# A minibinder against a Brassicaceae La-related protein 1A-like

A phenylalanine stands on a helix in the middle of this site, with a second phenylalanine beside it and acidic side chains all around. The target is La-related protein 1A-like from Brassicaceae, and the binder is a helical miniprotein of 68 residues.

Target sequence: MNMRTNTAQNRYDHSTSDQINWPTVGQVQPQLPPPLITSFQPSWFPPPQYSFMSVVDLSDIPNLRRLALRSDLSSRIVSQIEYYFSDENLVRDDYLKSLMDNQGWVDVFFIAEFRRIRGMTDDIDLILRSMGSSTTVEVQVFRLRKRHGWERWIL

Starting binder: MSARARFDRVEAAMRPEVAGNPEREARLEELLRRYRRQSILPLAEGNSEAASRELAEILRILVRHRDR

Backbone model:
């Protein structure tokens, strides 16, 4: 059987990065660069003094924090799903193997209900967009597959 | 057809399958609530009826599993 990744690598467009609400698992508090002096407080906003802060544009701090939180969450999603499709896991994971089709694809809806993934997010699009960066798991529309060697694990 | 109609079709197909089992009923309602909120359905080769059938098959498996 052909060992190539399936010929079409379809994935969701990642252009929706502006107003993203991340589910915060474990109440992560993002750390920003030193220009955010002591502690991050909601009181950063409206004081008119913001016009003279040359190091940090105060209007951008909420966006920078959202980007950092999303980046951390995405990295954790990728690491966990890469583990599921690793040989270390697959040798013991009969349930995940039972979800594979005859080309090794698993619908993301099953992965999203795994307890560790559910604890991170319930957002299917976030999972798929995050997995676009993986070098060991590939994405096709709503499906995930071990990128190399999936043939060993089907059946 | 609309996303709402597709989800309604899936719900109608699944409701008899979980009737009488409160744990499965609750799980079905939770899964459908989340998927409706995201307006995401699996695409099955080019038509909404096949996509609804595919989602129903996935939900059938998910309502029977407890946790992994």
């Amino acid at each position: 059987m052909n060992m190539r990744t399936n010929t079409a690598q379809n994935r969701y467009d990642h252009s929706t990065s502006d107003q993203i609400n991340w589910p915060t698992v474990g109440q992560v508090q993002p750390q920003l660069p030193p220009p955010l002096i002591t502690s991050f407080q909601p009181s950063w906003f409206p004081p008119p003094q913001y016009s003279f802060m040359s190091v940090v544009d105060l209007s951008d701090i909420p966006n920078l924090r959202r980007l950092a939180l999303r980046s951390d969450l995405s990295s954790r999603i990728v690491s966990q799903i890469e583990y599921y499709f690793s040989d270390e896991n697959l040798v013991r994971d009969d349930y995940l193997k039972s979800l594979m089709d005859n080309q090794g694809w698993v619908d993301v809806f099953f992965i999203a209900e795994f307890r560790r993934i559910r604890g991170m997010t319930d957002d299917i699009d976030l999972i798929l967009r995050s997995m676009g960066s993986s070098t060991t798991v590939e994405v096709q529309v709503f499906r995930l597959r071990k990128r190399h060697g999936w043939e060993r694990w089907i059946l | 057809m609309s996303a709402r109609a597709r989800f309604d079709r899936v719900e109608a197909a699944m409701r008899p399958e979980v009737a009488g089992n409160p744990e499965r009923e609750a799980r079905l309602e939770e899964l459908l609530r989340r998927y409706r909120r995201q307006s995401i359905l699996p695409l099955a080769e080019g038509n909404s009826e096949a996509a609804s059938r595919e989602l129903a098959e996935i939900l059938r498996i998910l309502v029977r599993h407890r946790d992994r």

All structures and binding outcomes here are computed predictions, not experimental measurements.

That central residue is the target's F109. In the starting model, binder helix 2 runs across it and along the target's E113 and D122. Helix 3 covers the target's F110, and the binder's tail reaches the target's D93, Y95 and F114. Edits always refer to the binder, and each variant is compared with the working design, meaning the best one up to that point.

## Helix 2 and the loop that follows

The modeled complex suggests that P42Y greatly loosens binding. P42, late in helix 2, rests against the target's F109, while the tyrosine variant has no reliable placement on the target. The larger ring may not fit, or the helix may depend on the shape that proline imposes.

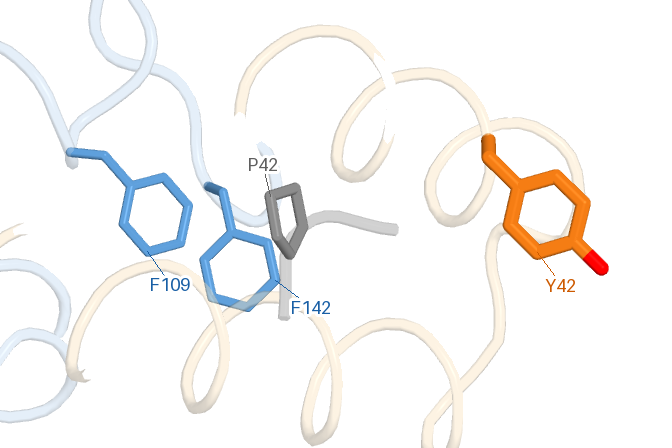
P42Y near the target's F109 and F142, with the old side chain gray, the new one orange and target residues blue. In every panel, a dashed line is a polar contact in that particular model; the text goes by what most predictions agree on, which may be fewer bonds.

For R34N with Y35M, the predicted verdict is a severely impaired binder. In helix 2, R34 forms a salt bridge with the target's E113 and lies against its D122, and Y35 touches its F109. The variant gives up both a positive charge and an aromatic ring and no longer docks convincingly. Either loss could be responsible.

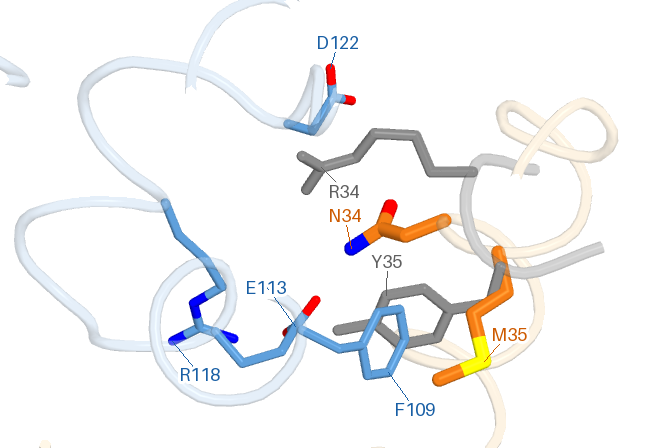
R34N and Y35M with the target's F109, E113, R118 and D122.

The N47G variant shows improved predicted binding. Position 47 is in the loop between helices 2 and 3, and neither residue makes a lasting contact with the target, so contacts do not explain the gain. Glycine may simply suit the turn. N47G joins the working design.

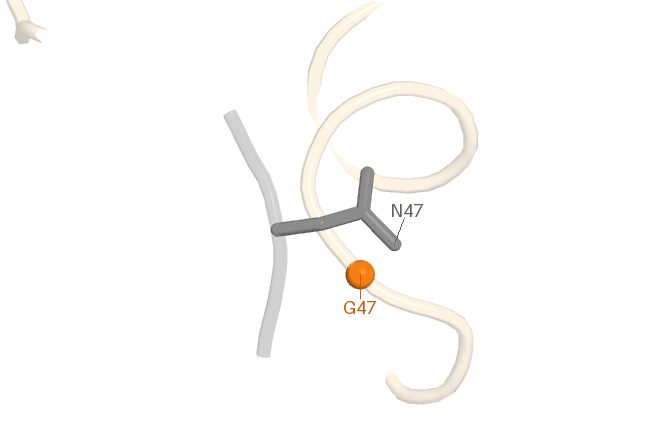
N47G, with no target residue close enough to be drawn.

## The tail and its neighboring helices

Our model suggests that R68K hinders recognition of the target. The binder's terminal R68 lies against the target's Y84, Y95 and F114, pairs with its D93 and makes a backbone hydrogen bond to its R115. Lysine keeps all but the Y84 contact, and the binder shifts position. Arginine's longer reach and flat guanidinium group probably fit this aromatic pocket better.

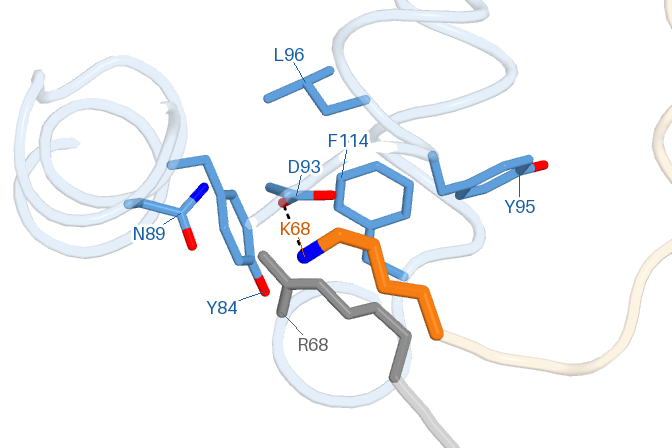
R68K among the target's Y84, D93, Y95 and F114.

In the modeled complex, L43P loosens binding sharply. L43 touches the target's F142 from the end of helix 2, and the proline variant cannot be placed with confidence. Besides removing a hydrophobic side chain, the edit puts two prolines in a row, which likely distorts the backbone.

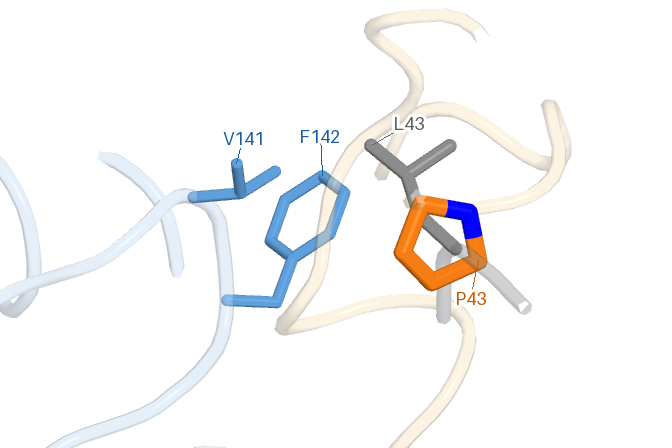
L43P beside the target's V141 and F142.

Q38K with R68M is predicted to give a much poorer binder. Q38, in helix 2, hydrogen-bonds to the backbone of the target's D122 and I124. Lysine lacks the amide that can both donate and accept such bonds, and methionine at 68 cannot pair with the target's D93. No dependable complex emerges, and the two effects cannot be separated.

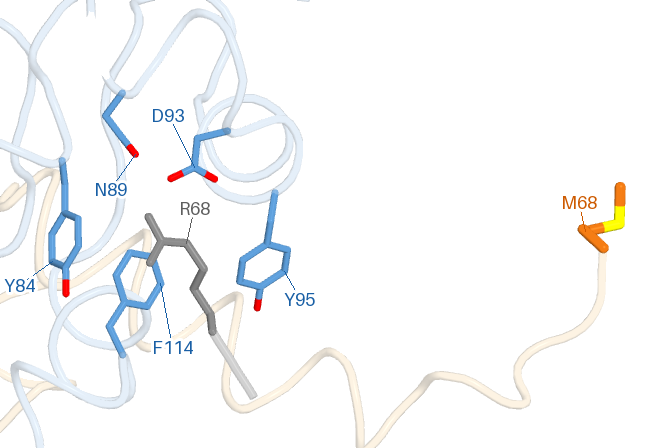
R68M with the target's Y84, D93, Y95 and F114.

The variant combining Q38E and I61D shows far weaker predicted binding. Its docking is uncertain, but both edits look costly. Glutamate at 38 brings negative charge toward the target's D122 and D123, while aspartate replaces the helix 3 isoleucine that covers the target's F110. Neither edit is tested alone.

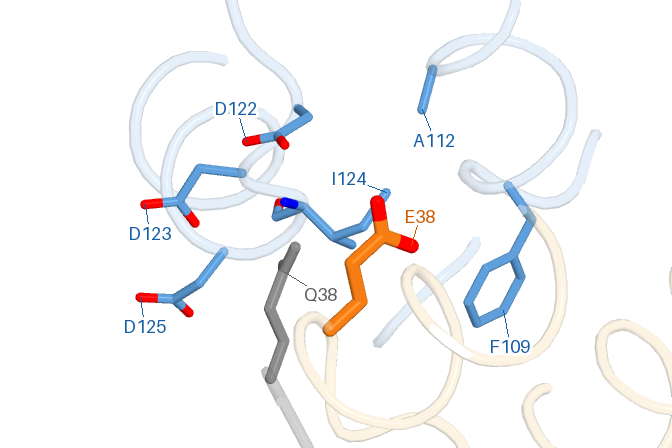
Q38E near the target's F109, D122, D123 and I124.

According to the model, H65Y weakens recognition. Histidine and tyrosine both lie against the target's Y95 from this position in the tail. The larger ring gains no new partner, and the contacts leave the decline unexplained.

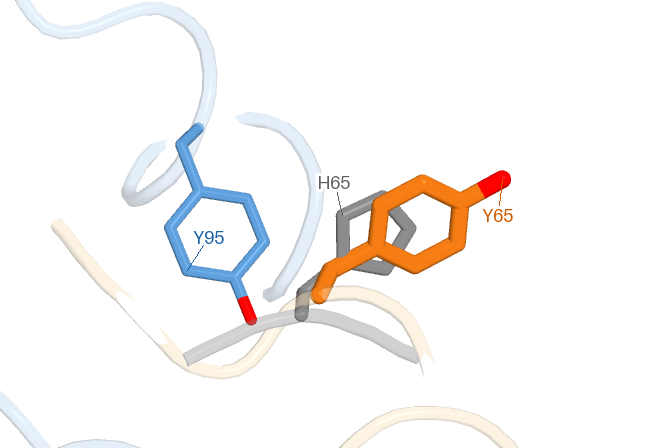
H65Y next to the target's Y95.

The modeled complex suggests that R37I makes binding much looser. R37 reaches from helix 2 to form a salt bridge with the target's D122, and without it the binder finds no well-defined position. Isoleucine offers nothing to an acidic loop, and its branched side chain is also less favorable in a helix.

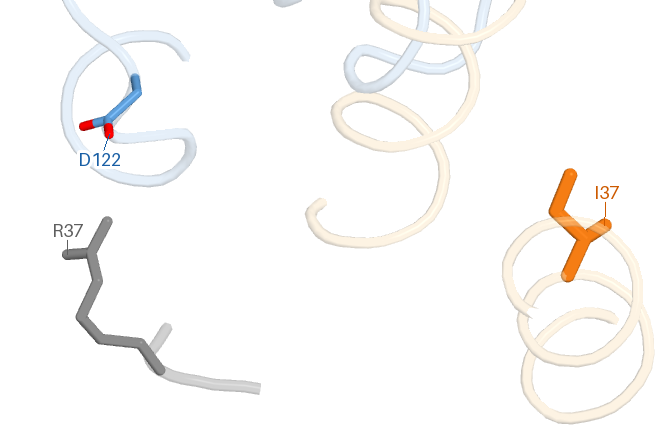
R37I beside the target's D122.

## Around the target's F109 and D107

For S39M with E54R, the predicted verdict is an improved binder. S39 in helix 2 has no steady partner, whereas methionine reaches the target's F109. In helix 3, E54 pairs with the target's R143 but sits close to its like-charged D107. Arginine reverses this, bridging to D107 while lying near R143.

Elsewhere, the binder's Y35 gains a hydrogen bond to the target's E113, and the binder's I40 loses touch with the target's I124. This comparison cannot divide the credit, and both edits are carried forward.

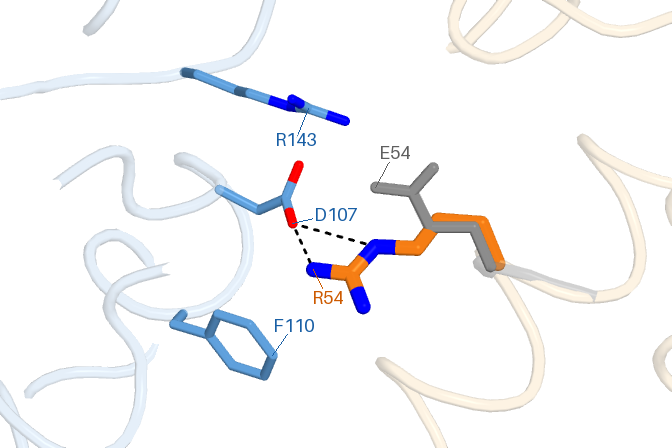
E54R with the target's D107, F110 and R143.

The L41E variant shows greatly improved predicted binding. L41 in helix 2 makes no consistent target contact, and glutamate only grazes the target's F142. The more telling change is at the binder's Y35, which now also lies against the target's A112 and D122. The benefit may be indirect, with a polar residue here letting the helix seat better. L41E enters the working design.

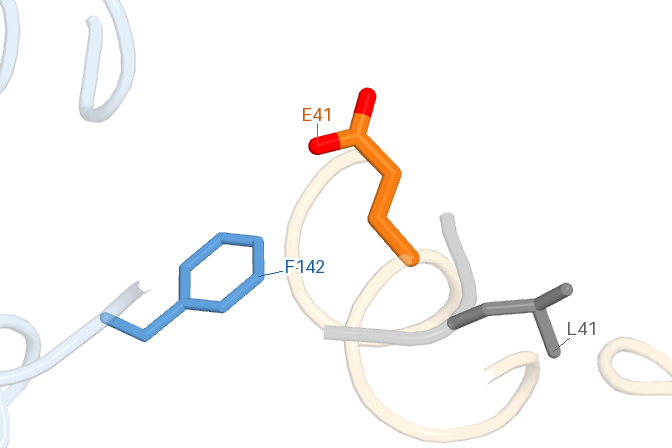
L41E near the target's F142.

Our model suggests that M39S, which restores the original serine, strongly hinders recognition. Serine is too short to reach the target's F109, and the binder's Y35 loses its contacts with the target's A112 and D122. This variant isolates position 39: in the current background methionine matters, probably both by covering F109 and by supporting the seating of Y35.

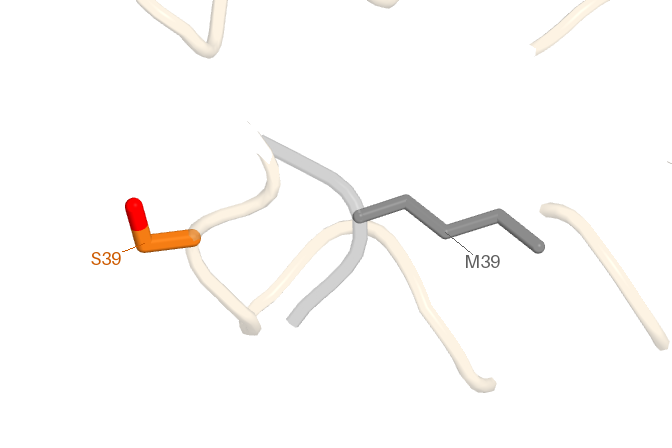
M39S, with no target residue close enough to be drawn.

In the modeled complex, Q38H loosens binding substantially. Glutamine's hydrogen bonds to the backbone of the target's D122 and I124 disappear, and histidine lies against the target's F109, I124 and F142 instead. The binder shifts, and its Y35 again leaves the target's A112 and D122. Ring packing appears to be a poor substitute for an amide that fixes the helix against the target's backbone.

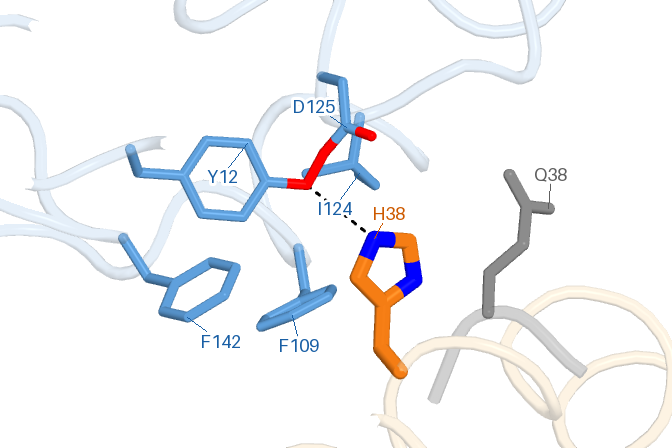
Q38H among the target's F109, I124, D125 and F142.

## Along helices 2 and 3

R27Y is predicted to give a badly impaired binder. In the working design, R27 in helix 2 forms a salt bridge with the target's E113, despite being near its positively charged R118. With tyrosine there is no trustworthy docking, which suggests that the bridge is worth more than relief from that repulsion.

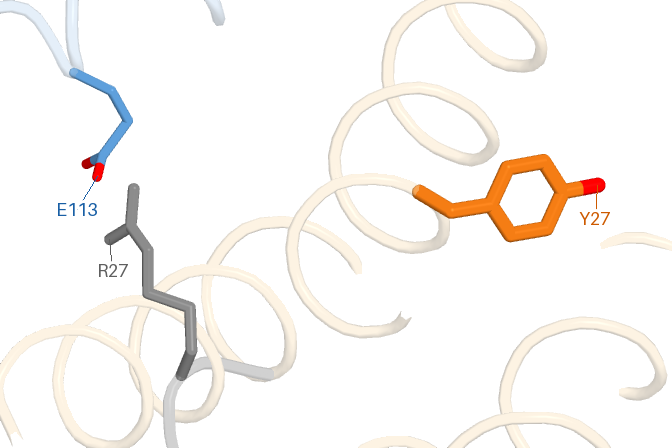
R27Y beside the target's E113.

The M39H variant shows a large drop in predicted binding. Methionine's contact with the target's F109 gives way to a complex too uncertain to interpret. Histidine is stiffer and more polar, so together with the serine result this points to a need for a long, flexible, nonpolar side chain.

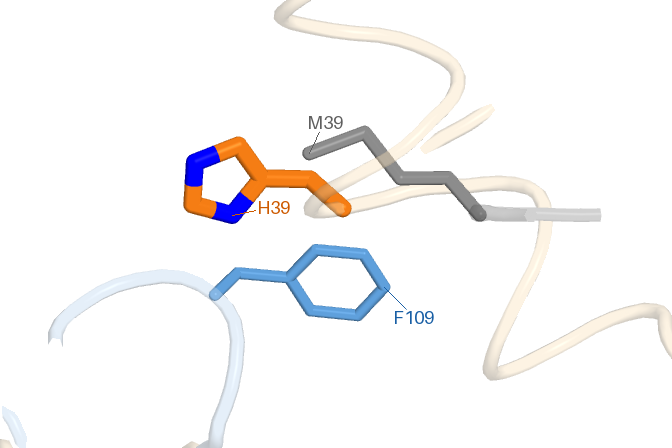
M39H next to the target's F109.

The model suggests that E49V seriously hinders recognition. E49, early in helix 3, has no regular contact with the target, yet the valine variant fails to settle on the site. Interface contacts do not account for this. Valine may destabilize the start of the helix, where glutamate is generally well suited.

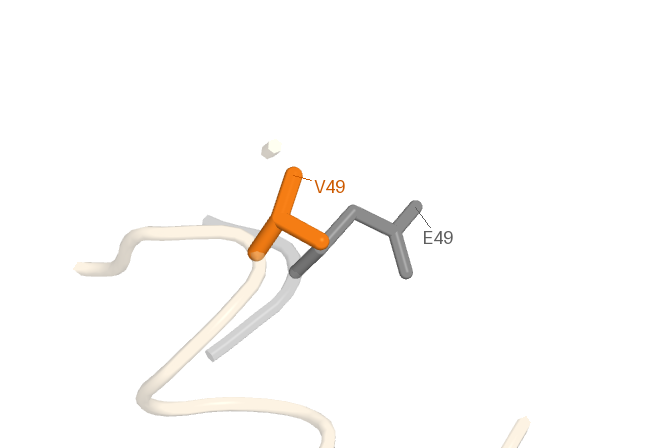
E49V, with no target residue close enough to be drawn.

The modeled complex suggests that L31F with R34I loosens binding considerably. L31 lies against the target's E113, while R34 bridges to that glutamate, hydrogen-bonds to the backbone of the target's T121 and touches its D122. The variant has no reliable placement. Isoleucine cannot make those polar interactions and phenylalanine may crowd the site, but their shares are unknown.

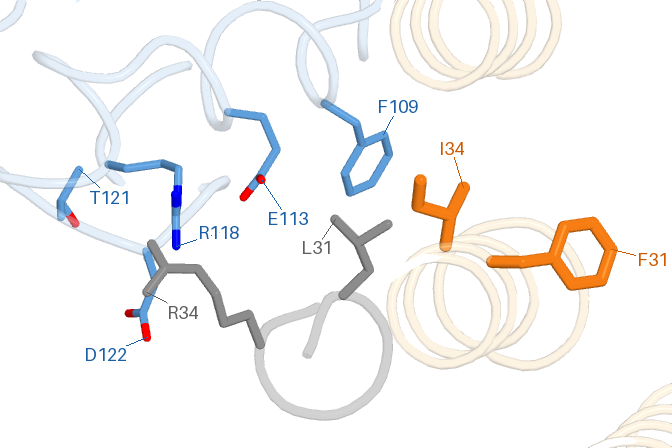
L31F and R34I with the target's F109, E113, T121 and D122.

For R34K with E45R, the predicted verdict is an equivalent binder. Lysine gives up the hydrogen bond to the target's T121 but forms salt bridges with its E113 and D122. Loop position 45 only brushes the target's V141 and F142 with either residue. The binder's R66 gains a backbone hydrogen bond to the target's R118, while the binder's Y35 loses contact with the target's D122.

Beside the asparagine and isoleucine variants, this suggests that positive charge is what position 34 needs, though each comes with a second edit. The working design stays as it is.

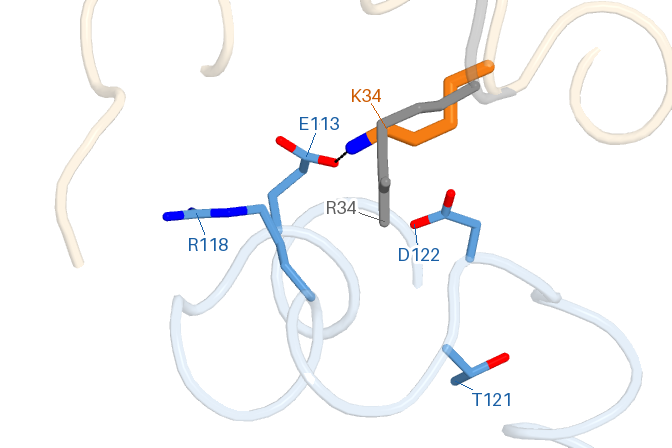
R34K among the target's E113, R118, T121 and D122.

The I58L variant shows much weaker predicted binding. I58 sits on helix 3 against the target's D107 and F110, and the leucine variant cannot be positioned with any certainty. The two residues have the same size and similar hydrophobicity, so the fit probably depends on where the side chain branches.

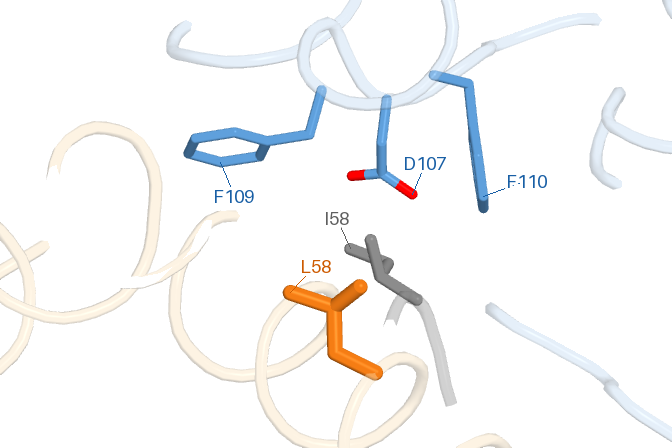
I58L against the target's D107, F109 and F110.

## What the site favors

The best design overall carries S39M, L41E, N47G and E54R. It is predicted to bind far better than the starting binder, and its interface is modeled with confidence.

Final binder: MSARARFDRVEAAMRPEVAGNPEREARLEELLRRYRRQMIEPLAEGGSEAASRRLAEILRILVRHRDR

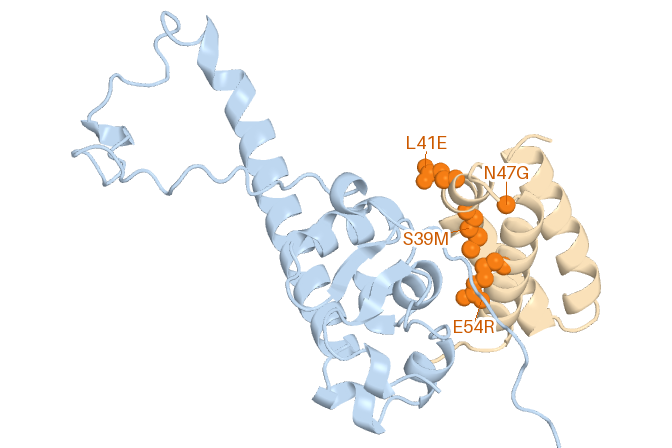
The final complex, with the target pale blue, the binder pale orange and side chains that differ from the start as orange spheres.

The predictions favor a close-fitting nonpolar cover for the target's two central phenylalanines. Binder Y35 and M39 lie on F109, and binder I58, I61 and L62 lie on F110. Single edits support methionine at 39 and isoleucine in particular at 58.

Around that core, the predictions favor positive side chains facing the target's acids: binder R27 and R34 toward E113, and R54 toward D107, although R54 is never tested alone. Lysine appears tolerable at 34. Arginine is also preferred at 37, which bridges to the target's D122 in the starting model. Binder position 38 wants glutamine for the target's D122 and I124 backbone, and position 68 wants arginine for the pocket formed by the target's Y84, D93, Y95 and F114.

Positions with little direct contact count too, with glutamate favored at 41 and 49 and glycine at 47. The models argue against removing the charges that face the target's acidic residues, putting tyrosine at binder position 42 or 65, or adding proline at 43. They also advise against assuming that a conservative swap is harmless in a closely fitted spot.